# Side-chain preferences at a nanobody interface with a DUF7148 protein

A loop proline of the target, a DUF7148 domain-containing protein from fabids, offered its nonpolar ring to tryptophan, leucine and isoleucine side chains of the starting nanobody. The surrounding strands and loops were rich in charged residues.

Target sequence: MAVPVAKASAGNYGPTDDAEDGVSLGTMVLPLNTDLQRFESLLFQWANSLCQGANLPLPVPLRVDKIPGGARLGFITVGDGKTEVLVYIDCLVFPATDNSAPIFRAIRNGPLKDKEPPGEPRIMRSLLGALKKSVEIASV

Starting nanobody: EVQLVESGGGLVQAGGSLRLFCAASGFTFSDYSTAWLRQAPGKRREWVALITRSGNTHYADSVKDRFTISRDNAKNTVSLQMNSLKPEDTAIYFCARIDSYGRALWGQGTQVTVSS

The predicted pose of the binder on its target:
Amino acid sequence: MAVPVAKASAGNYGPTDDAEDGVSLGTMVLPLNTDLQRFESLLFQWANSLCQGANLPLPVPLRVDKIPGGARLGFITVGDGKTEVLVYIDCLVFPATDNSAPIFRAIRNGPLKDKEPPGEPRIMRSLLGALKKSVEIASV
Amino acid sequence: EVQLVESGGGLVQAGGSLRLFCAASGFTFSDYSTAWLRQAPGKRREWVALITRSGNTHYADSVKDRFTISRDNAKNTVSLQMNSLKPEDTAIYFCARIDSYGRALWGQGTQVTVSS
């Protein structure tokens, strides 16, 4: 039995362009020998553990989504009985270029990106710890 | 096919008004938060106005009290009324649908030019 599938979106958005429109929350240069696939996997595991809330109480709930190049932490708000994400933090890994080592970037984006969402400093401190561990584990 | 088409742009004198429209096909605006954003030459794209799924509105400080976003569910359109236009409002204006993951989908944009 087939379930009806919603029509696919047109895709007028790209990860690189969206990152350039955001507010930079921090960067970290990664070692040249970092296994980026493993690093991204570890980052996503951290993001999921953050959404459990057990280790880092946050004032609003988060959703985590896998995106090209990393993970998105969406700040959930409720209006009129509906949930939505209007500000988010993208945790992105950019591979090495001719001119640079691989770079991790944390970027706040979305229509409400110009206001710091509740709990962001706690998230960023937790991210720093996760980045250090992930680099250590994903080093060859 | 999901599409957003912006219209209503043009040339207008400073102090004037203009109304932009966004028409959707393939989805219903009442199911999504919708925003207008703009990009001036040599500048980053910025969010201008937002109407949430529940109908609450938010505006950038630079346009607050001059611009009004609204949604017409019967026509499946979103519009942006722009009053007291200034030369610094000159930009390409995009209508964006925002999904539950925070991803924006926008159209090709419509040019607004405000002359002194």
């Amino acid at each position: 039995m087939a379930v009806p599938v919603a029509k696919a979106s047109a895709g007028n958005y790209g990860p690189t362009d969206d990152a350039e429109d955001g507010v930079s929350l921090g960067t970290m240069v990664l070692p040249l020998n970092t296994d980026l696939q493993r690093f991204e996997s570890l980052l996503f595991q951290w993001a999921n553990s953050l959404c459990q809330g057990a280790n880092l109480p946050l004032p609003v709930p988060l959703r985590v989504d896998k995106i090209p190049g990393g993970a998105r932490l969406g700040f959930i708000t409720v209006g009129d009985g509906k949930t939505e994400v209007l500000v988010y933090i993208d945790c992105l890994v950019f591979p090495a270029t001719d001119n640079s080592a691989p770079i991790f970037r944390a970027i706040r984006n979305g229509p409400l990106k110009d206001k710091e969402p509740p709990g962001e400093p706690r998230i960023m401190r937790s991210l720093l710890g996760a980045l250090k561990k992930s680099v250590e584990i994903a080093s060859v | 096919e999901v599409q957003l088409v912006e219209s209503g742009g043009g040339l207008v004198q400073a102090g004037g008004s203009l109304r932009l429209f966004c028409a959707a096909s393939g989805f219903t605006f009442s199911d999504y938060s919708t925003a207008w954003l703009r990009q001036a030459p040599g500048k980053r794209r910025e969010w201008v106005a937002l109407i949430t799924r529940s109908g609450n509105t938010h505006y950038a400080d630079s346009v607050k009290d001059r611009f009004t976003i609204s949604r017409d569910n019967a026509k499946n359109t979103v519009s942006l009324q722009m009053n007291s236009l200034k030369p610094e409002d000159t930009a390409i204006y995009f209508c964006a649908r925002i999904d539950s993951y925070g991803r924006a989908l926008w159209g090709q944009g419509t040019q607004v030019t405000v002359s002194s």

That proline was P111; numbering is sequential along each chain and follows no antibody scheme. All structures and mutational effects were computed predictions, and none was measured. Each variant was built on, and compared with, the best design so far, called the parent.

## CDR3 and CDR2 against the charged surface

The mutation S100->E replaced a CDR3 serine that only grazed target R63 and V85. According to the model, it likely enhanced binding greatly, and it was carried forward. In a shifted pose, E100 lay against R63 and hydrogen-bonded to it through its own backbone, while binder R103 gained a salt bridge with target D65. A long, acidic side chain plausibly suited the neighbouring arginine.

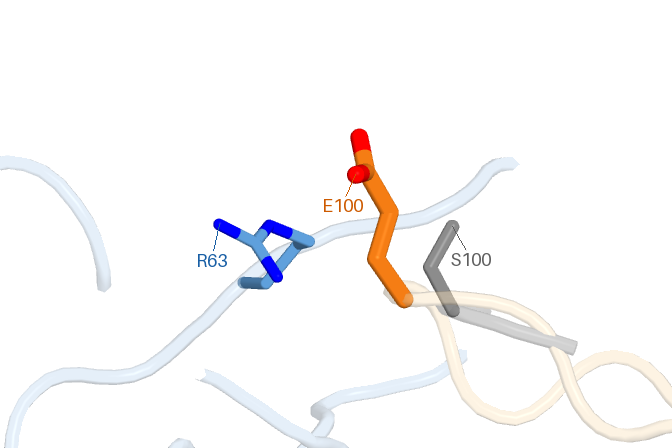
S100->E beside target R63, with the old side chain in gray, the new in orange and the target in blue. In every panel, a dashed line is a polar contact in that particular model; only those that persist from model to model count as bonds in the text.

In CDR2, R53->I replaced an arginine that touched target K82 and E84, with hydrogen bonds to T83 and E84. Given this mutation, the model expected improved binding, and the variant became the parent. The pose shifted: I53 met target G79, D80 and E84 and kept its backbone hydrogen bond to E84, and binder D31 formed a salt bridge with K82. Removing a positive charge near that lysine may have helped.

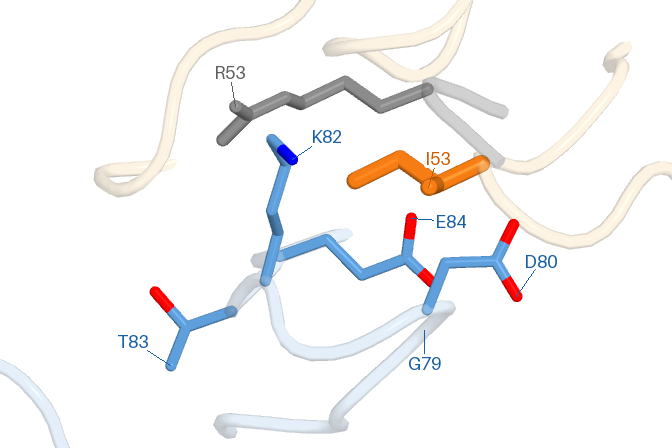
R53->I among target G79, D80, K82, T83 and E84.

D99->F/Y101->F altered an aspartate that brushed target V85 and a tyrosine resting on target R63, V64 and D65. Against the parent, the pair likely lost on predicted binding. F99 reached target Y13 and F101 extended its contacts to target R72, G74 and V85, but in the new pose binder I98 left target L86 and P111. That trade may have been unfavorable, though neither mutation could be singled out.

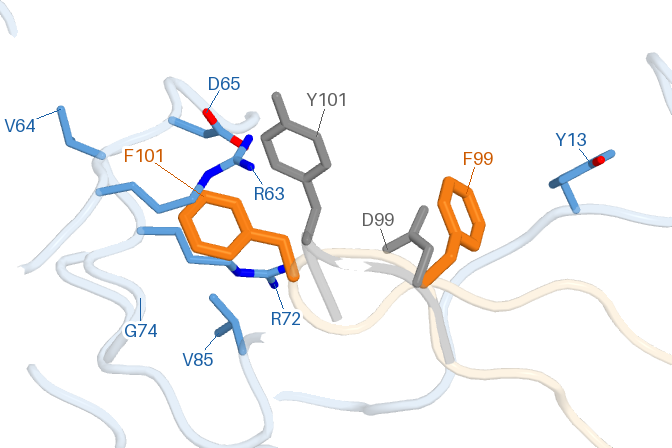
D99->F/Y101->F with target Y13, R63, V64, D65, R72, G74 and V85, the old binder laid onto the new pose.

S54->H enlarged a CDR2 serine at the fringe of target G79 and D80. The variant's predicted affinity decreased. H54 settled against G79, but despite gains elsewhere, binder D31 and E100 lost their packing with target K82 and R63, respectively. Accommodating the ring may have loosened those contacts.

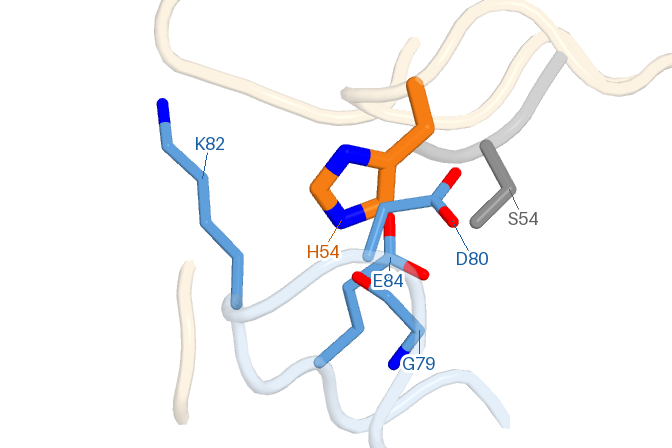
S54->H near target G79, D80, K82 and E84.

E100->Y exchanged the glutamate that lay against target R63 for an aromatic residue. By the model's account, it likely diminished binding sharply. No reliable pose emerged, so the cause remained uncertain, although the result fitted a preference for glutamate beside R63.

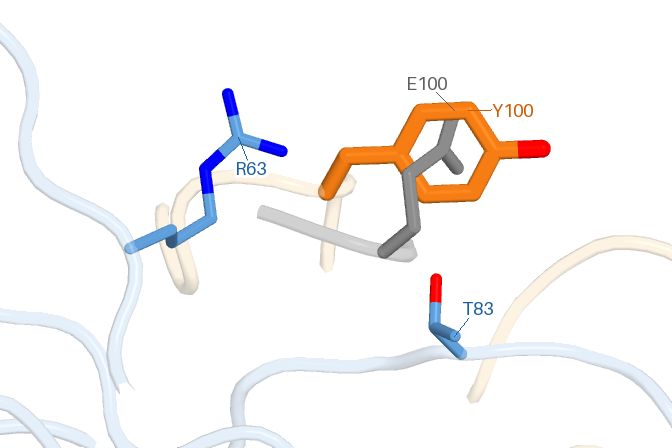
E100->Y with target R63 and T83.

G102->A added a methyl group to a CDR3 glycine that skimmed target R72, V85 and Y88. The model expected greatly diminished binding. A102 made contact with V85 and Y88, but the links from binder E100 and R103 to target R63 and D65 disappeared. The loop may have depended on glycine's small size or backbone freedom.

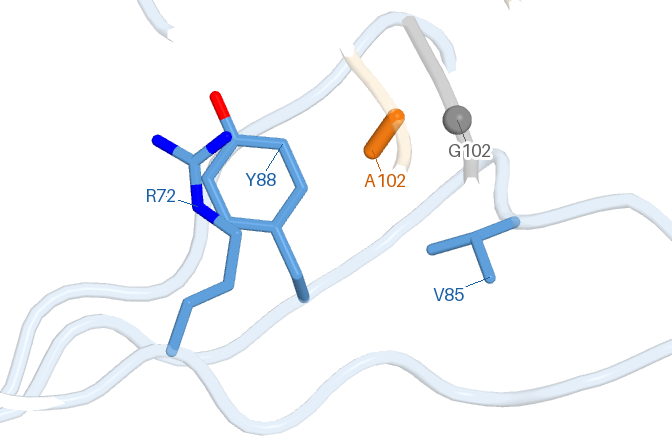
G102->A with target R72, V85 and Y88.

## The nonpolar patch around target P111

L50->Q placed a polar amide where a CDR2 leucine had nestled against target L86, P111 and L112. Against the parent, it likely lost heavily on predicted binding. The model could not place the nanobody with confidence. Glutamine was presumably ill suited to side chains that offered it no hydrogen-bond partner.

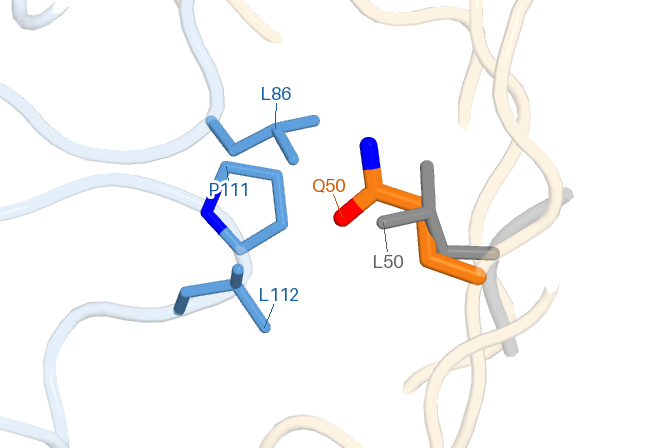
L50->Q facing target L86, P111 and L112.

T52->D/I98->R introduced charges at a threonine that lightly touched target E84 and L86 and an isoleucine seated on target L86 and P111. Predicted affinity fell steeply, and no dependable pose remained. Repulsion from E84 or burial of arginine in the nonpolar patch could each have contributed.

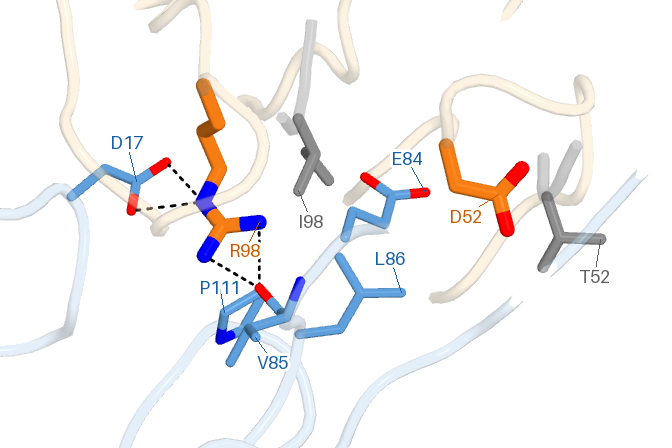
T52->D/I98->R with target D17, E84, V85, L86 and P111.

## CDR1 and the length of CDR3

D31->Y/G102->D replaced the CDR1 aspartate paired with target K82 and the glycine close to target R72, V85 and Y88. From what the model said, the pair likely weakened binding severely. The arrangement of the complex was unresolved, leaving the loss of a salt bridge and the loss of glycine as possible causes.

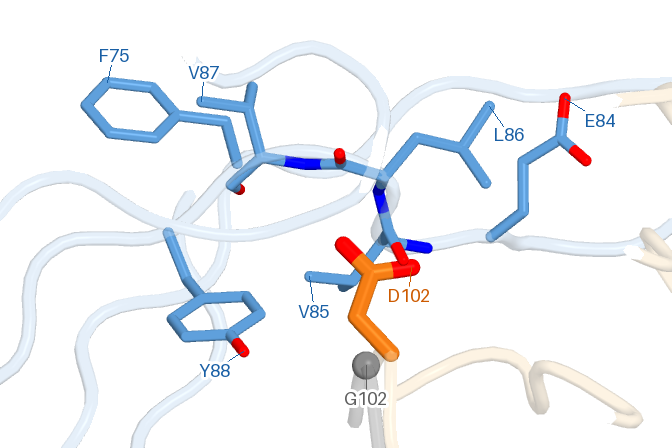
G102->D, laid onto the parent's pose, with target F75, E84, V85, L86, V87 and Y88.

D99->W/Y101->G enlarged the aspartate near target V85 and removed the ring lying across target R63, V64 and D65. Given these mutations, the model expected much poorer binding. W99 reached target Y13 and binder E100 gained a salt bridge with R63, but in the shifted pose binder I53 and E100 lost their backbone hydrogen bonds and I98 left target P111. As with phenylalanine, a bulky residue at 99 may have displaced the loop, though the new glycine could also have mattered.

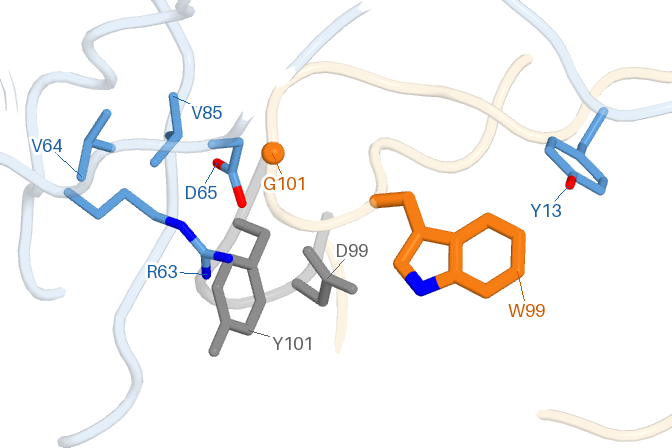
D99->W/Y101->G with target Y13, R63, V64, D65 and V85.

R103->A truncated the CDR3 arginine that formed a salt bridge with target D65. Compared with the parent, it likely lost on modelled binding. A103 only brushed target Y13 and R72, and binder E100 also let go of target R63. The arginine may have helped to position this stretch of the loop.

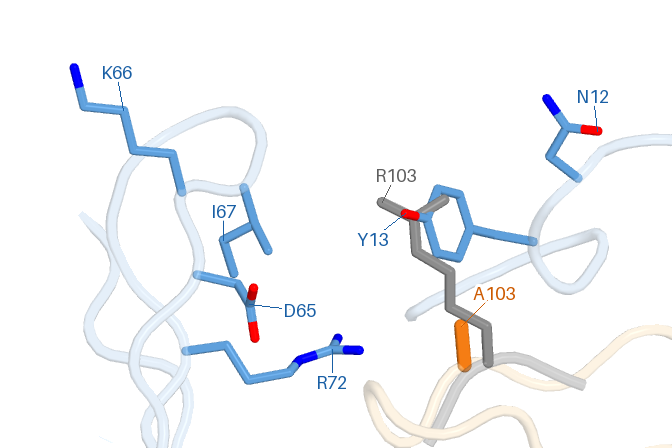
R103->A with target N12, Y13, D65, K66, I67 and R72.

S33->A/A104->K changed a CDR1 serine hydrogen-bonded to target E84 and a CDR3 alanine with no consistent partner. Predicted affinity increased, and both mutations passed into the parent. The pose shifted, with A33 giving up the hydrogen bond and K104 forming a salt bridge with target E20. Binder W47 and I53 also gained packing against target K113 and K82, respectively. The new charge pair offered a plausible explanation, but neither mutation was tested alone.

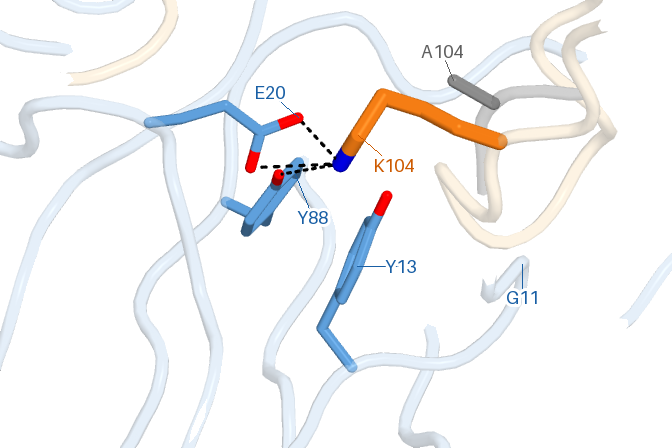
A104->K with target G11, Y13, E20 and Y88.

E100->R/K104->H replaced the binder's partners for target R63 and E20. According to the model, this likely diminished binding greatly. In an altered pose, both new side chains made only glancing contact, and the salt bridges to target E20 and D65 were gone. Repulsion between binder R100 and target R63, the shorter and largely neutral histidine, or both may have been responsible.

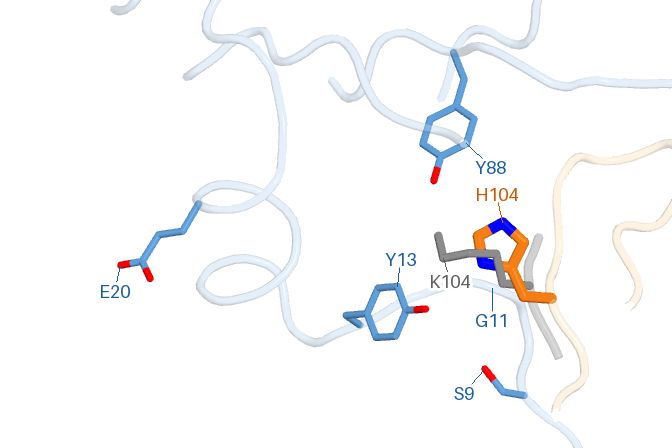
K104->H with target S9, G11, Y13, E20 and Y88.

E100->W/G102->V added bulk at positions whose backbones hydrogen-bonded to target R63 and R72 in the parent. The model expected far weaker binding. W100 leaned on target R63 and V85, and V102 on target I67, while framework W47 withdrew from target G110 and K113. Crowding in CDR3 may have moved the nanobody enough to disturb its framework contacts.

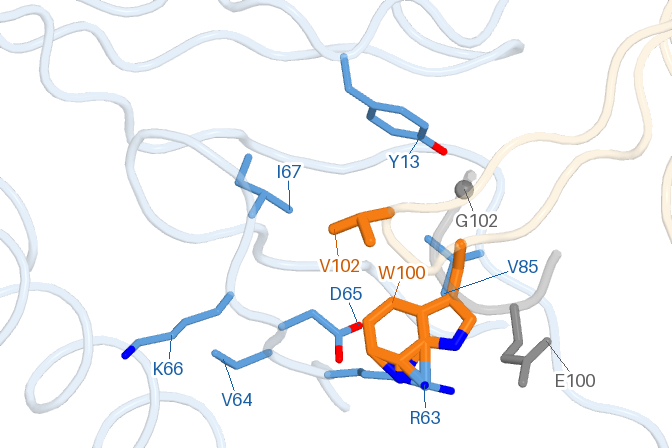
E100->W/G102->V with target Y13, R63 through I67 and V85, the old binder laid onto the new pose.

## The CDR2 face and the middle of CDR3

S54->Y/E100->D enlarged the serine bordering target G79 and D80 and shortened the glutamate on target R63. Against the parent, the pair likely lost by a wide margin on predicted binding, and it yielded no trustworthy pose. Keeping the negative charge was not enough here, perhaps because aspartate lacked reach or because a ring at 54 was again unwelcome.

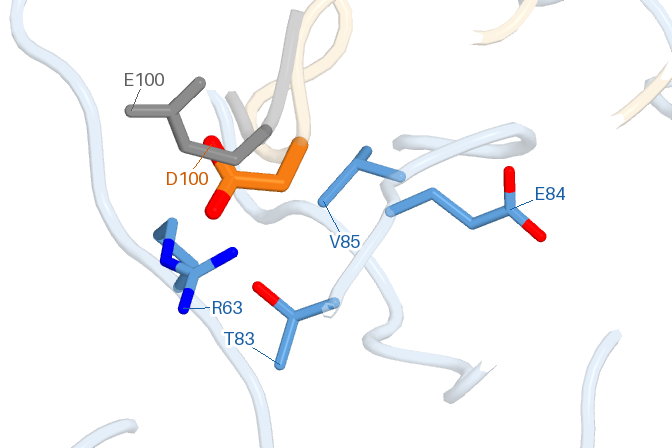
E100->D, laid onto the parent's pose, with target R63, T83, E84 and V85.

L50->G removed the side chain covering target L86, P111 and L112. Computed affinity dropped sharply, and the nanobody's placement became uncertain. Together with the glutamine variant, this suggested that the position needed both bulk and nonpolar character.

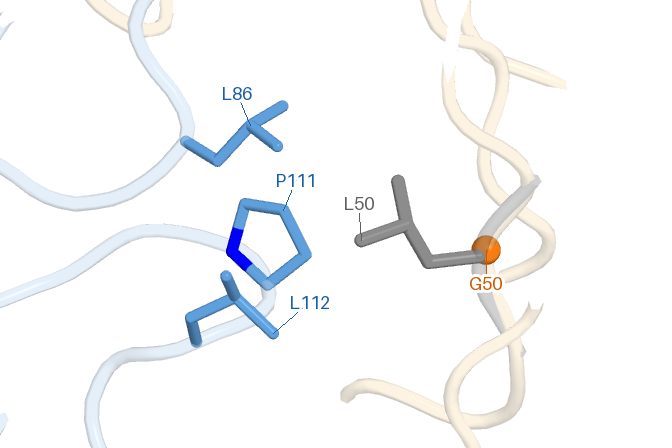
L50->G, laid onto the parent's pose, with target L86, P111 and L112.

T52->V/G102->Y changed the threonine beside target E84 and L86 and the glycine whose backbone bonded to target R72. By the model's account, the pair likely diminished binding severely. No credible pose was available to explain this, although every variant that replaced G102 had fared similarly.

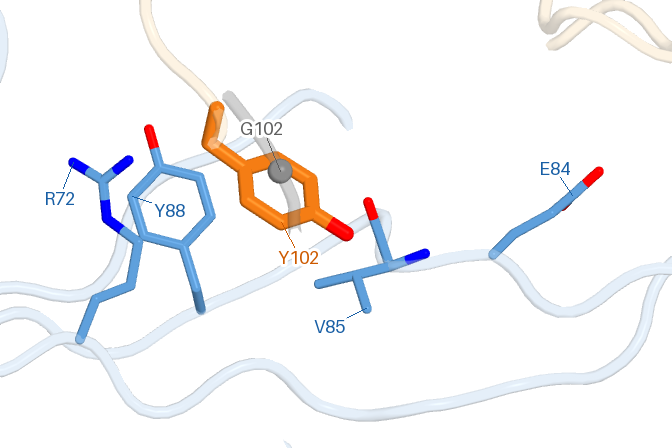
G102->Y with target R72, E84, V85 and Y88.

Y101->A trimmed the CDR3 tyrosine resting on target R63 and D65. The model expected essentially unaltered binding, and the parent was retained. The pose shifted, A101 made only marginal contact, and binder E100 lost its packing with R63, as did R103 its salt bridge with D65. The ring thus seemed dispensable, though the contacts did not explain why these losses were tolerated.

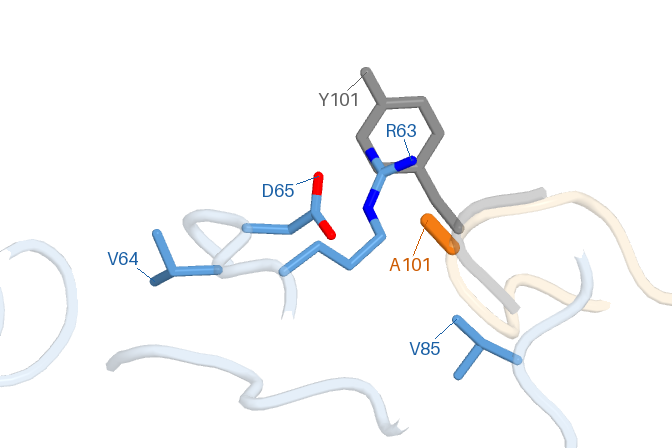
Y101->A with target R63, V64, D65 and V85.

## The interface as a whole

The best design carried S33->A/R53->I/S100->E/A104->K. It was predicted to bind far better than the starting nanobody, and its interface was modelled with confidence.

Final sequence: EVQLVESGGGLVQAGGSLRLFCAASGFTFSDYATAWLRQAPGKRREWVALITISGNTHYADSVKDRFTISRDNAKNTVSLQMNSLKPEDTAIYFCARIDEYGRKLWGQGTQVTVSS

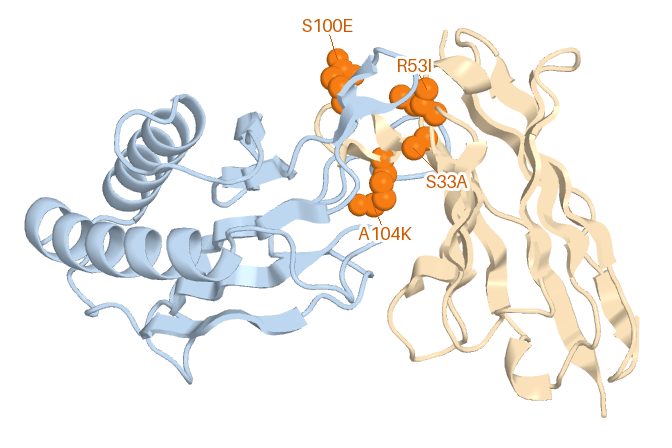
The final complex, with the target in pale blue, the binder in pale orange and side chains that differ from the start as orange spheres.

The predictions favored a nonpolar core with complementary charges around it. Binder L50 covered target L86, P111 and L112, accompanied on this patch by W47, H58 and I98, none of which was varied alone. Isoleucine was preferred to arginine at binder position 53, near the pairing of D31 with target K82. In CDR3, the model favored glutamate at 100 against target R63, glycine at 102, and arginine at 103 facing target D65. Lysine at 104, facing target E20, was favored in combination with alanine at 33, while the ring at 101 appeared optional.

The predictions argued against a polar or absent side chain at binder position 50, a ring at 54, and the tested replacements of E100 and G102. Paired mutations also cautioned, less directly, against aromatic residues at 99 and added charges at 52 and 98. Larger side chains often gained local contacts while established ones were lost elsewhere, a trade the predictions generally disfavored.